Nanobody mutants against a bacterial mRNA interferase

The target is a bacterial mRNA interferase, an enzyme that cleaves messenger RNA.

Target sequence: MRRGDVVLANLDPTIGVEIKKTRPVIVLSNDSINQLSQLVVVVPLTKNVAHLSPSHALIPKGIARLSFASKVVTEQIKAVDKRRLVKRLGSLPPGLLAEVERALKNTLAFP

Starting nanobody (VHH) sequence: QLQLVESGGGLVQPGGSLRLSCEASGSTFSNLHLAWYRQAPGKQRELVAWISNRGTTVYADSVKGRFTISRDNAKNTVYLQMNSLRPEDTAIYYCAAVDSRGPIGEDHWGKGTPVTVSS

Computed backbone of the complex, before any changes:
Amino acid sequence: MRRGDVVLANLDPTIGVEIKKTRPVIVLSNDSINQLSQLVVVVPLTKNVAHLSPSHALIPKGIARLSFASKVVTEQIKAVDKRRLVKRLGSLPPGLLAEVERALKNTLAFP
Amino acid sequence: QLQLVESGGGLVQPGGSLRLSCEASGSTFSNLHLAWYRQAPGKQRELVAWISNRGTTVYADSVKGRFTISRDNAKNTVYLQMNSLRPEDTAIYYCAAVDSRGPIGEDHWGKGTPVTVSS
């Protein structure tokens, strides 16, 4: 499990407009956390790519074996127990990971 | 309605070069994320190169170092410079776009431009 991996994860249960079901997520926690903790920090993907905001990044179809263009919803960043992780799908190329980081900085109001 | 028209395909010898162009109309070009996909006979369509609306690029491993995607927002055009072509690059090359502010998906495709690499 490494930073930038795309992994299928079970996100249920959820409340309200939280992204739910089993779906792809991107691992964003550093590799020390990924190795040593029972938790990892992830951001979810959705294939509903309607309207992109500055808090979102686009992953094109075919990256990490994704069948659809996907929206990375960084405002739904969360810690999850590793037991939620079902299967690794692939990893983001560095340029796309940088786009996710830009979107996350927007969400968290970092310079 | 977003329309994509590819050009620049053709027959080329191994080791040769081609530059594909895709002109977009019906949307604000600077909002588009653009990609080149290719489909060889009997194969699935695969991503070749992608360029975000901010200019971030991604390449398939099979084309890294040989192909370059670029965009010219003034001409509403995305390019694929293909160098050091190999017979396995033979395919129909499709331009695709996602408008960050409009209806979403990579359902917006050009008709494709054929590229044949053969002696």

The site on the target comprises loop residues from Lys47 to Leu52, a largely hydrophobic patch (Leu58, Pro60, Ile63, Pro93, Leu96), and a helix bearing Glu99 and Arg102. Numbering is sequential along each chain and follows no antibody scheme, and all mutations are in the binder. Every structure and outcome here comes from a computed model of the complex, and none is measured. Each mutant is built on and compared with the incumbent, the best design so far.

1. Q: In CDR3, Val98 rests on target Leu58, while Ser100 lies against target Leu52 and shares a backbone hydrogen bond with it. What does V98I+S100T do?

A: The pair is computed to be unfavorable and is dropped. Both residues keep their packing partners, but the hydrogen bond disappears. Threonine's branch may hinder the backbone's approach, though Ile98 could also contribute.

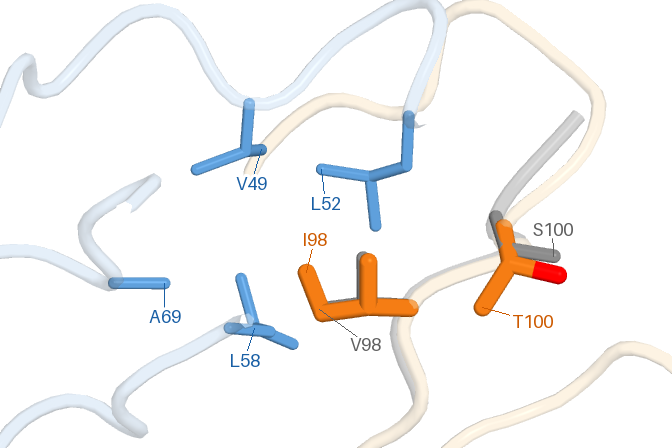
V98I+S100T near target Val49, Leu52, Leu58 and Ala69, with old side chains gray, new ones orange and target residues blue. The close-ups each come from a single predicted structure, whose polar contacts are dashed; the text goes by what most predictions agree on, which may be fewer bonds.

2. Q: Ser52 in CDR2 grazes target Glu99, and Ile104 in CDR3 sits against target Val49. How does S52A+I104M fare?

A: It is predicted to be neutral, so the incumbent stays. Ala52 has no steady contact, Met104 brushes target Ala50, and binder Gly102 gains a backbone hydrogen bond with target His51. Small losses and gains may cancel.

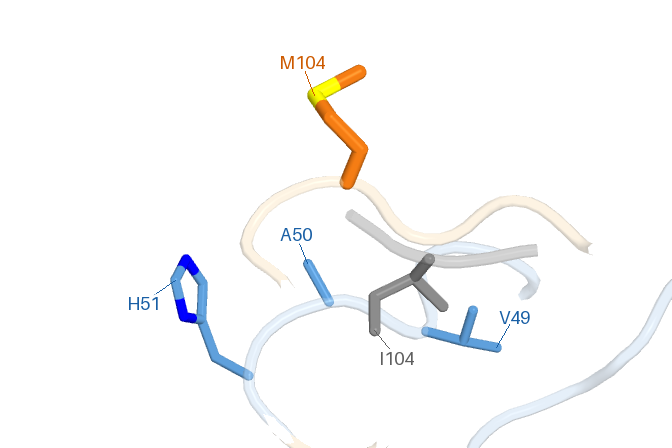
I104M with target Val49, Ala50 and His51.

3. Q: Arg54 in CDR2 forms a salt bridge with target Glu99 and leans on target Arg102 despite their like charges. Ser100 bonds to target Leu52. What follows from R54L+S100R?

A: The predicted effect is strongly negative, and neither mutation is kept. The binder can no longer be placed reliably. Leucine cannot form the salt bridge and arginine may crowd the target loop, but their effects cannot be separated here.

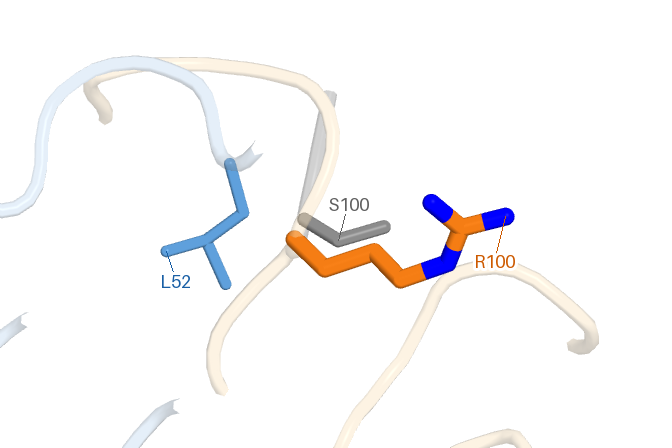
S100R beside target Leu52, drawn in the earlier design's pose.

4. Q: Arg101 in CDR3 only skims target His51. What happens with the large aromatic ring of R101W?

A: The mutation is predicted to be neutral and is not adopted. Trp101 makes only glancing contact with target His51 and Leu52, suggesting that little of the ring is buried.

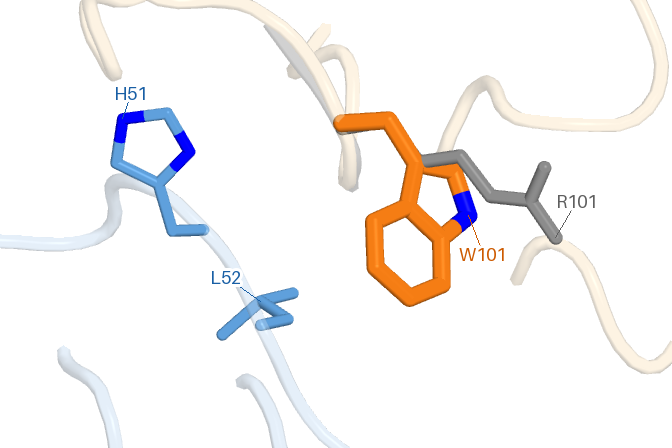
R101W with target His51 and Leu52.

5. Q: Trp50 in CDR2 lies over target Pro60 and Leu96. What is the effect of W50R?

A: It is predicted to be highly deleterious, and the incumbent stands. No dependable binding arrangement emerges, probably because a charged group is poorly suited to this hydrophobic patch.

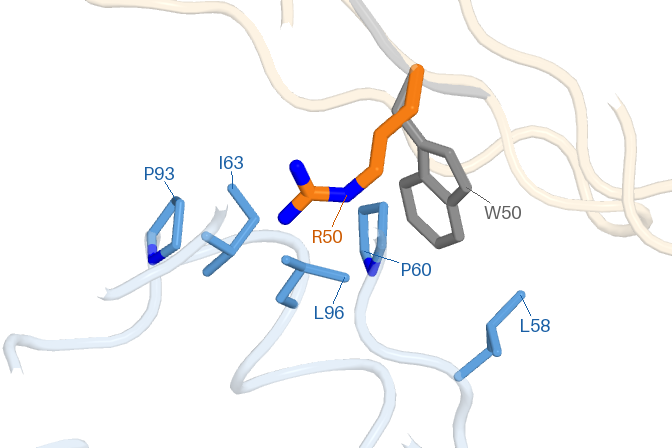
W50R with target Leu58, Pro60, Ile63, Pro93 and Leu96, drawn in the earlier design's pose.

6. Q: Thr57 in CDR2 has no lasting target contact, whereas Ser100 pairs with target Leu52. Where does T57I+S100T land?

A: The predicted effect is negative, so the pair is set aside. Ile57 remains unengaged, and Thr100 loses the backbone bond and most of the packing, although binder Ser52 gains a hydrogen bond to target Glu99. Both Thr100 mutants lose the same bond, which implicates threonine without isolating it.

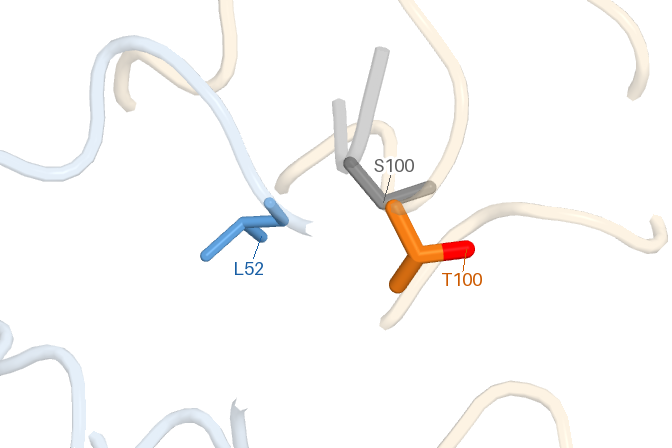
S100T beside target Leu52.

7. Q: Arg54 meets target Glu99 and Arg102, and Val58, also in CDR2, nestles against target Pro93 and Leu96. What about R54Y+V58A?

A: This mutant is computed to be very unfavorable and is discarded. Its position on the target is uncertain. The lost charge, the smaller hydrophobic side chain, or both could be responsible.

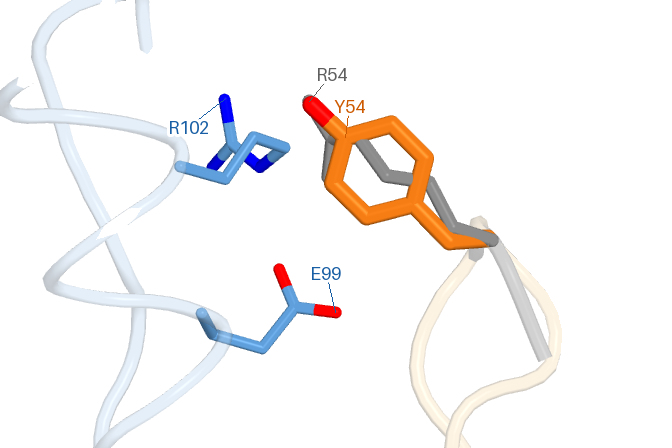
R54Y with target Glu99 and Arg102, drawn in the earlier design's pose.

8. Q: What does R54N do alone, putting a neutral polar group in place of the arginine that contacts target Glu99 and Arg102?

A: It is predicted to be strongly deleterious, and Arg54 stays. The model finds no convincing placement. All three replacements lack arginine's charge, so the salt bridge likely outweighs any repulsion from target Arg102.

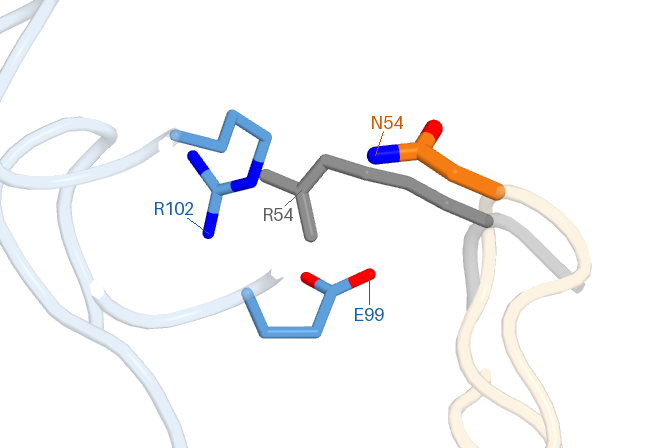
R54N with target Glu99 and Arg102.

9. Q: Trp50 covers target Pro60 and Leu96, while Gly105 in CDR3 has no steady partner. How does W50F+G105H compare?

A: The predicted effect is large and positive, making this the incumbent. Phe50 keeps both contacts and adds target Leu58, while His105 grazes target Lys47 and Asn48. Hydrogen bonds appear from binder Ser52 to target Glu99 and between the backbones of binder Gly102 and target His51. The smaller ring may let the surfaces settle together, though this pair alone cannot assign credit.

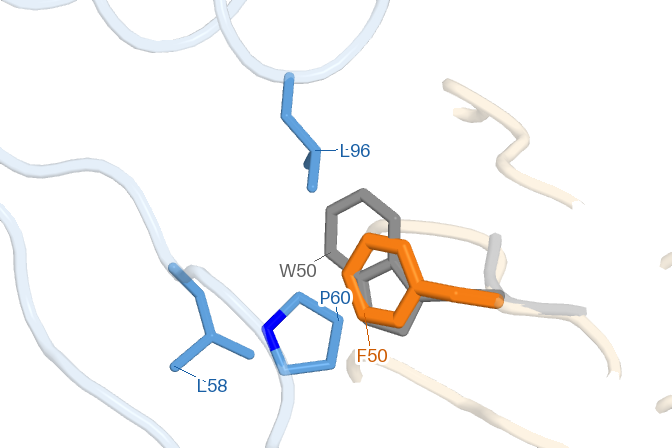
W50F with target Leu58, Pro60 and Leu96.

10. Q: Gly102 in CDR3 now shares a backbone hydrogen bond with target His51. What comes of G102S?

A: It is predicted to be beneficial and is carried forward. In this model Ser102 only brushes target Ala50 and His51, so the contacts do not explain the gain. Serine might make the loop less flexible.

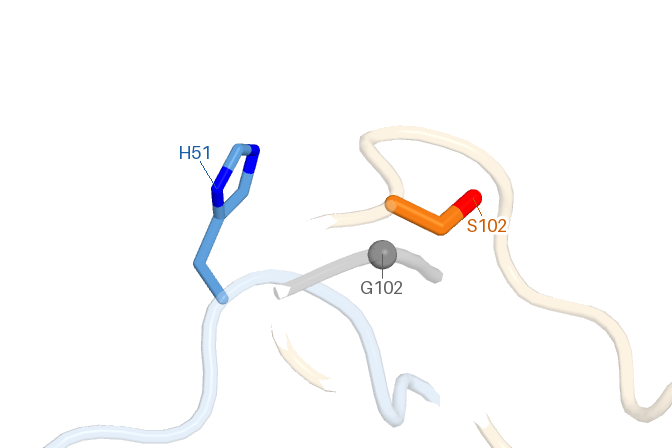
G102S beside target His51.

11. Q: Phe50 spans target Leu58, Pro60 and Leu96, and Ser100 still bonds to target Leu52. What does F50L+S100D bring?

A: The pair is computed to be highly unfavorable and is not retained. No trustworthy complex results. Leucine may cover the patch less fully, and aspartate may put a charge against target Leu52.

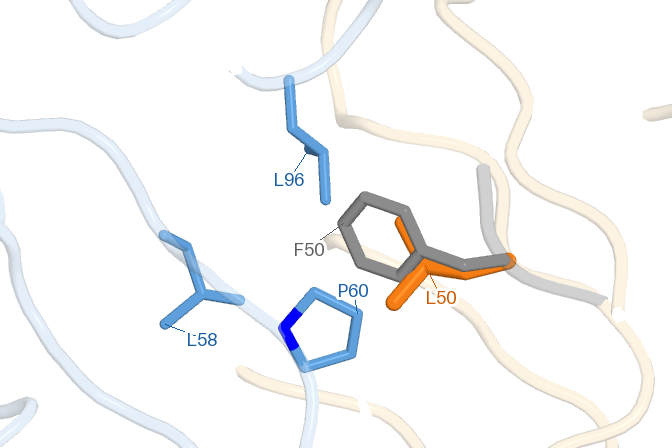
F50L with target Leu58, Pro60 and Leu96, drawn in the earlier design's pose.

12. Q: Ser52 hydrogen-bonds to target Glu99, and Ser100 to the backbone of target Leu52. How does S52D+S100F turn out?

A: The incumbent stays, as the predicted effect is strongly negative. The binder sits differently: Asp52 contacts target Pro93 and Gly95, bonding to the latter's backbone, and Phe100 meets target Glu99. Repulsion between Asp52 and that glutamate, or the bulk of Phe100, may disfavor the earlier arrangement.

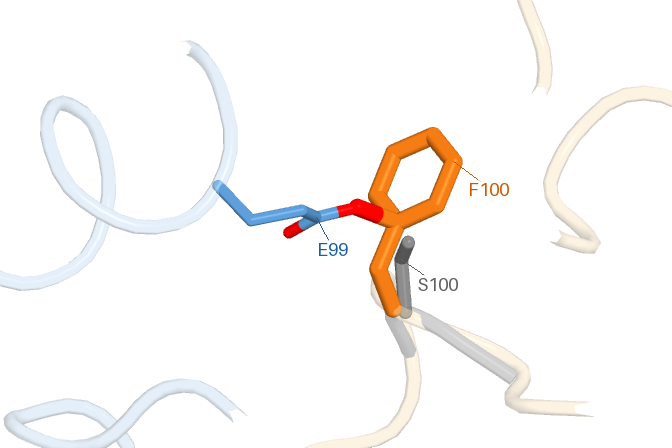
S100F beside target Glu99, with the two binders superimposed.

13. Q: What if F50V alone replaces the ring lying on target Leu58, Pro60 and Leu96?

A: It is predicted to be severely deleterious, so Phe50 remains. The binder shifts, and Val50 meets target Ile63 and Pro93 instead. Hydrophobicity alone seems insufficient, since valine is probably too short to span the patch.

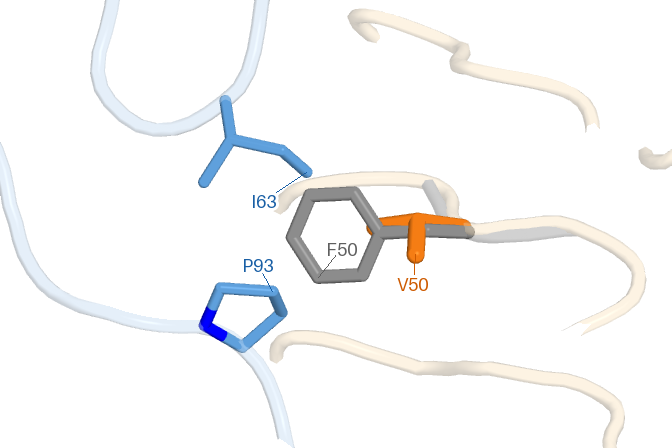
F50V with target Ile63 and Pro93, with the two binders superimposed.

14. Q: In the incumbent, His105 rests against target Asn48. What happens when H105G restores glycine?

A: The reversion is computed to be favorable and is kept. Gly105 lightly touches target Lys47, Val49 and Ala50, perhaps letting the loops fit more easily. Histidine is dispensable, at least alongside Ser102, which points to Phe50 as the source of the gain in mutant 9.

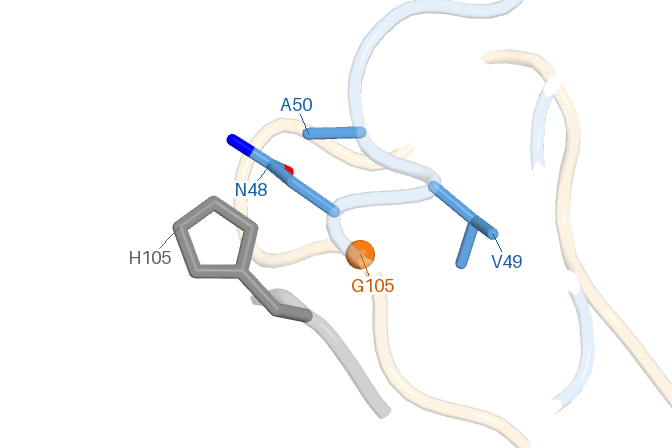
H105G with target Asn48, Val49 and Ala50.

15. Q: Val58 fits against target Pro93 and Leu96. What is the result of V58G?

A: The predicted effect is large and negative, and valine is retained. The binder has no well-defined placement. Glycine probably leaves a gap in the hydrophobic contact and may loosen the backbone, consistent with the earlier mutant containing Ala58.

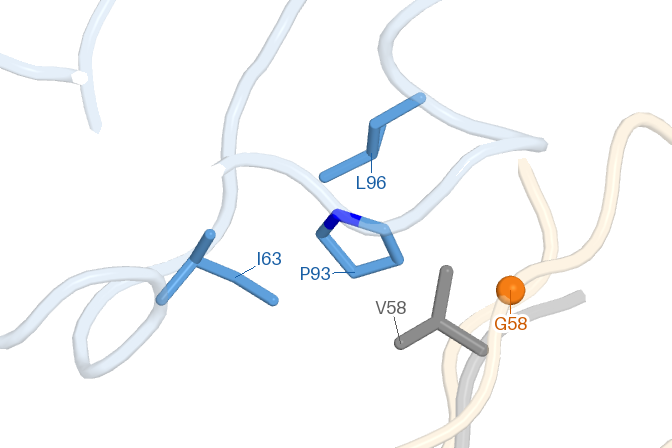
V58G with target Ile63, Pro93 and Leu96.

16. Q: Arg101 skims target His51, and Ile104 now just reaches target Ala50. What does R101E+I104T change?

A: It is predicted to be neutral, leaving the incumbent in place. Glu101 and Thr104 keep the same faint contacts. Both positions probably remain exposed enough to accept a reversed charge or a polar group.

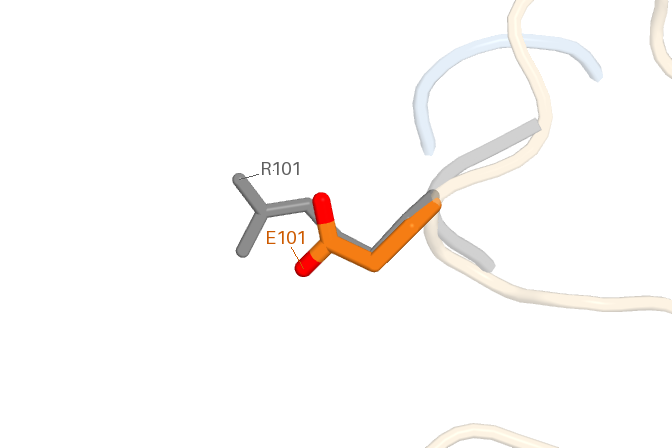
R101E, with no target residue close enough to be drawn.

The best design overall is mutant 14, which differs from the start by W50F+G102S. It is computed to be far more favorable than the start, and its interface is modelled with confidence.

Final sequence: QLQLVESGGGLVQPGGSLRLSCEASGSTFSNLHLAWYRQAPGKQRELVAFISNRGTTVYADSVKGRFTISRDNAKNTVYLQMNSLRPEDTAIYYCAAVDSRSPIGEDHWGKGTPVTVSS

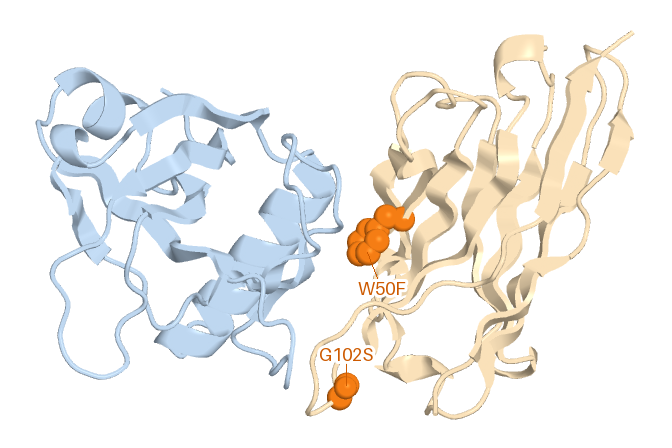
The whole final complex, with the target pale blue, the binder pale orange and the side chains of W50F+G102S as orange spheres.

What does this target want from a binder? The predictions favor close hydrophobic coverage of its patch, with phenylalanine at binder position 50 and valine at 58. Around them, binder His33 and Val98 contact target Leu58, while framework Tyr37 and Leu47 meet target Lys61 and Ile63, respectively. At the helix, the predictions favor a positive Arg54 facing target Glu99, accompanied by hydrogen bonds from binder Ser52 and Thr56.

In CDR3 they favor small residues: Ser100, Ser102 and Gly105. In the final model the two serines form backbone hydrogen bonds with target Leu52 and His51, respectively. Binder positions 101 and 104 appear tolerant. The predictions argue against arginine or a small aliphatic residue at 50, an uncharged residue at 54, a shortened side chain at 58 and, on the evidence of paired mutations only, anything larger than serine at 100.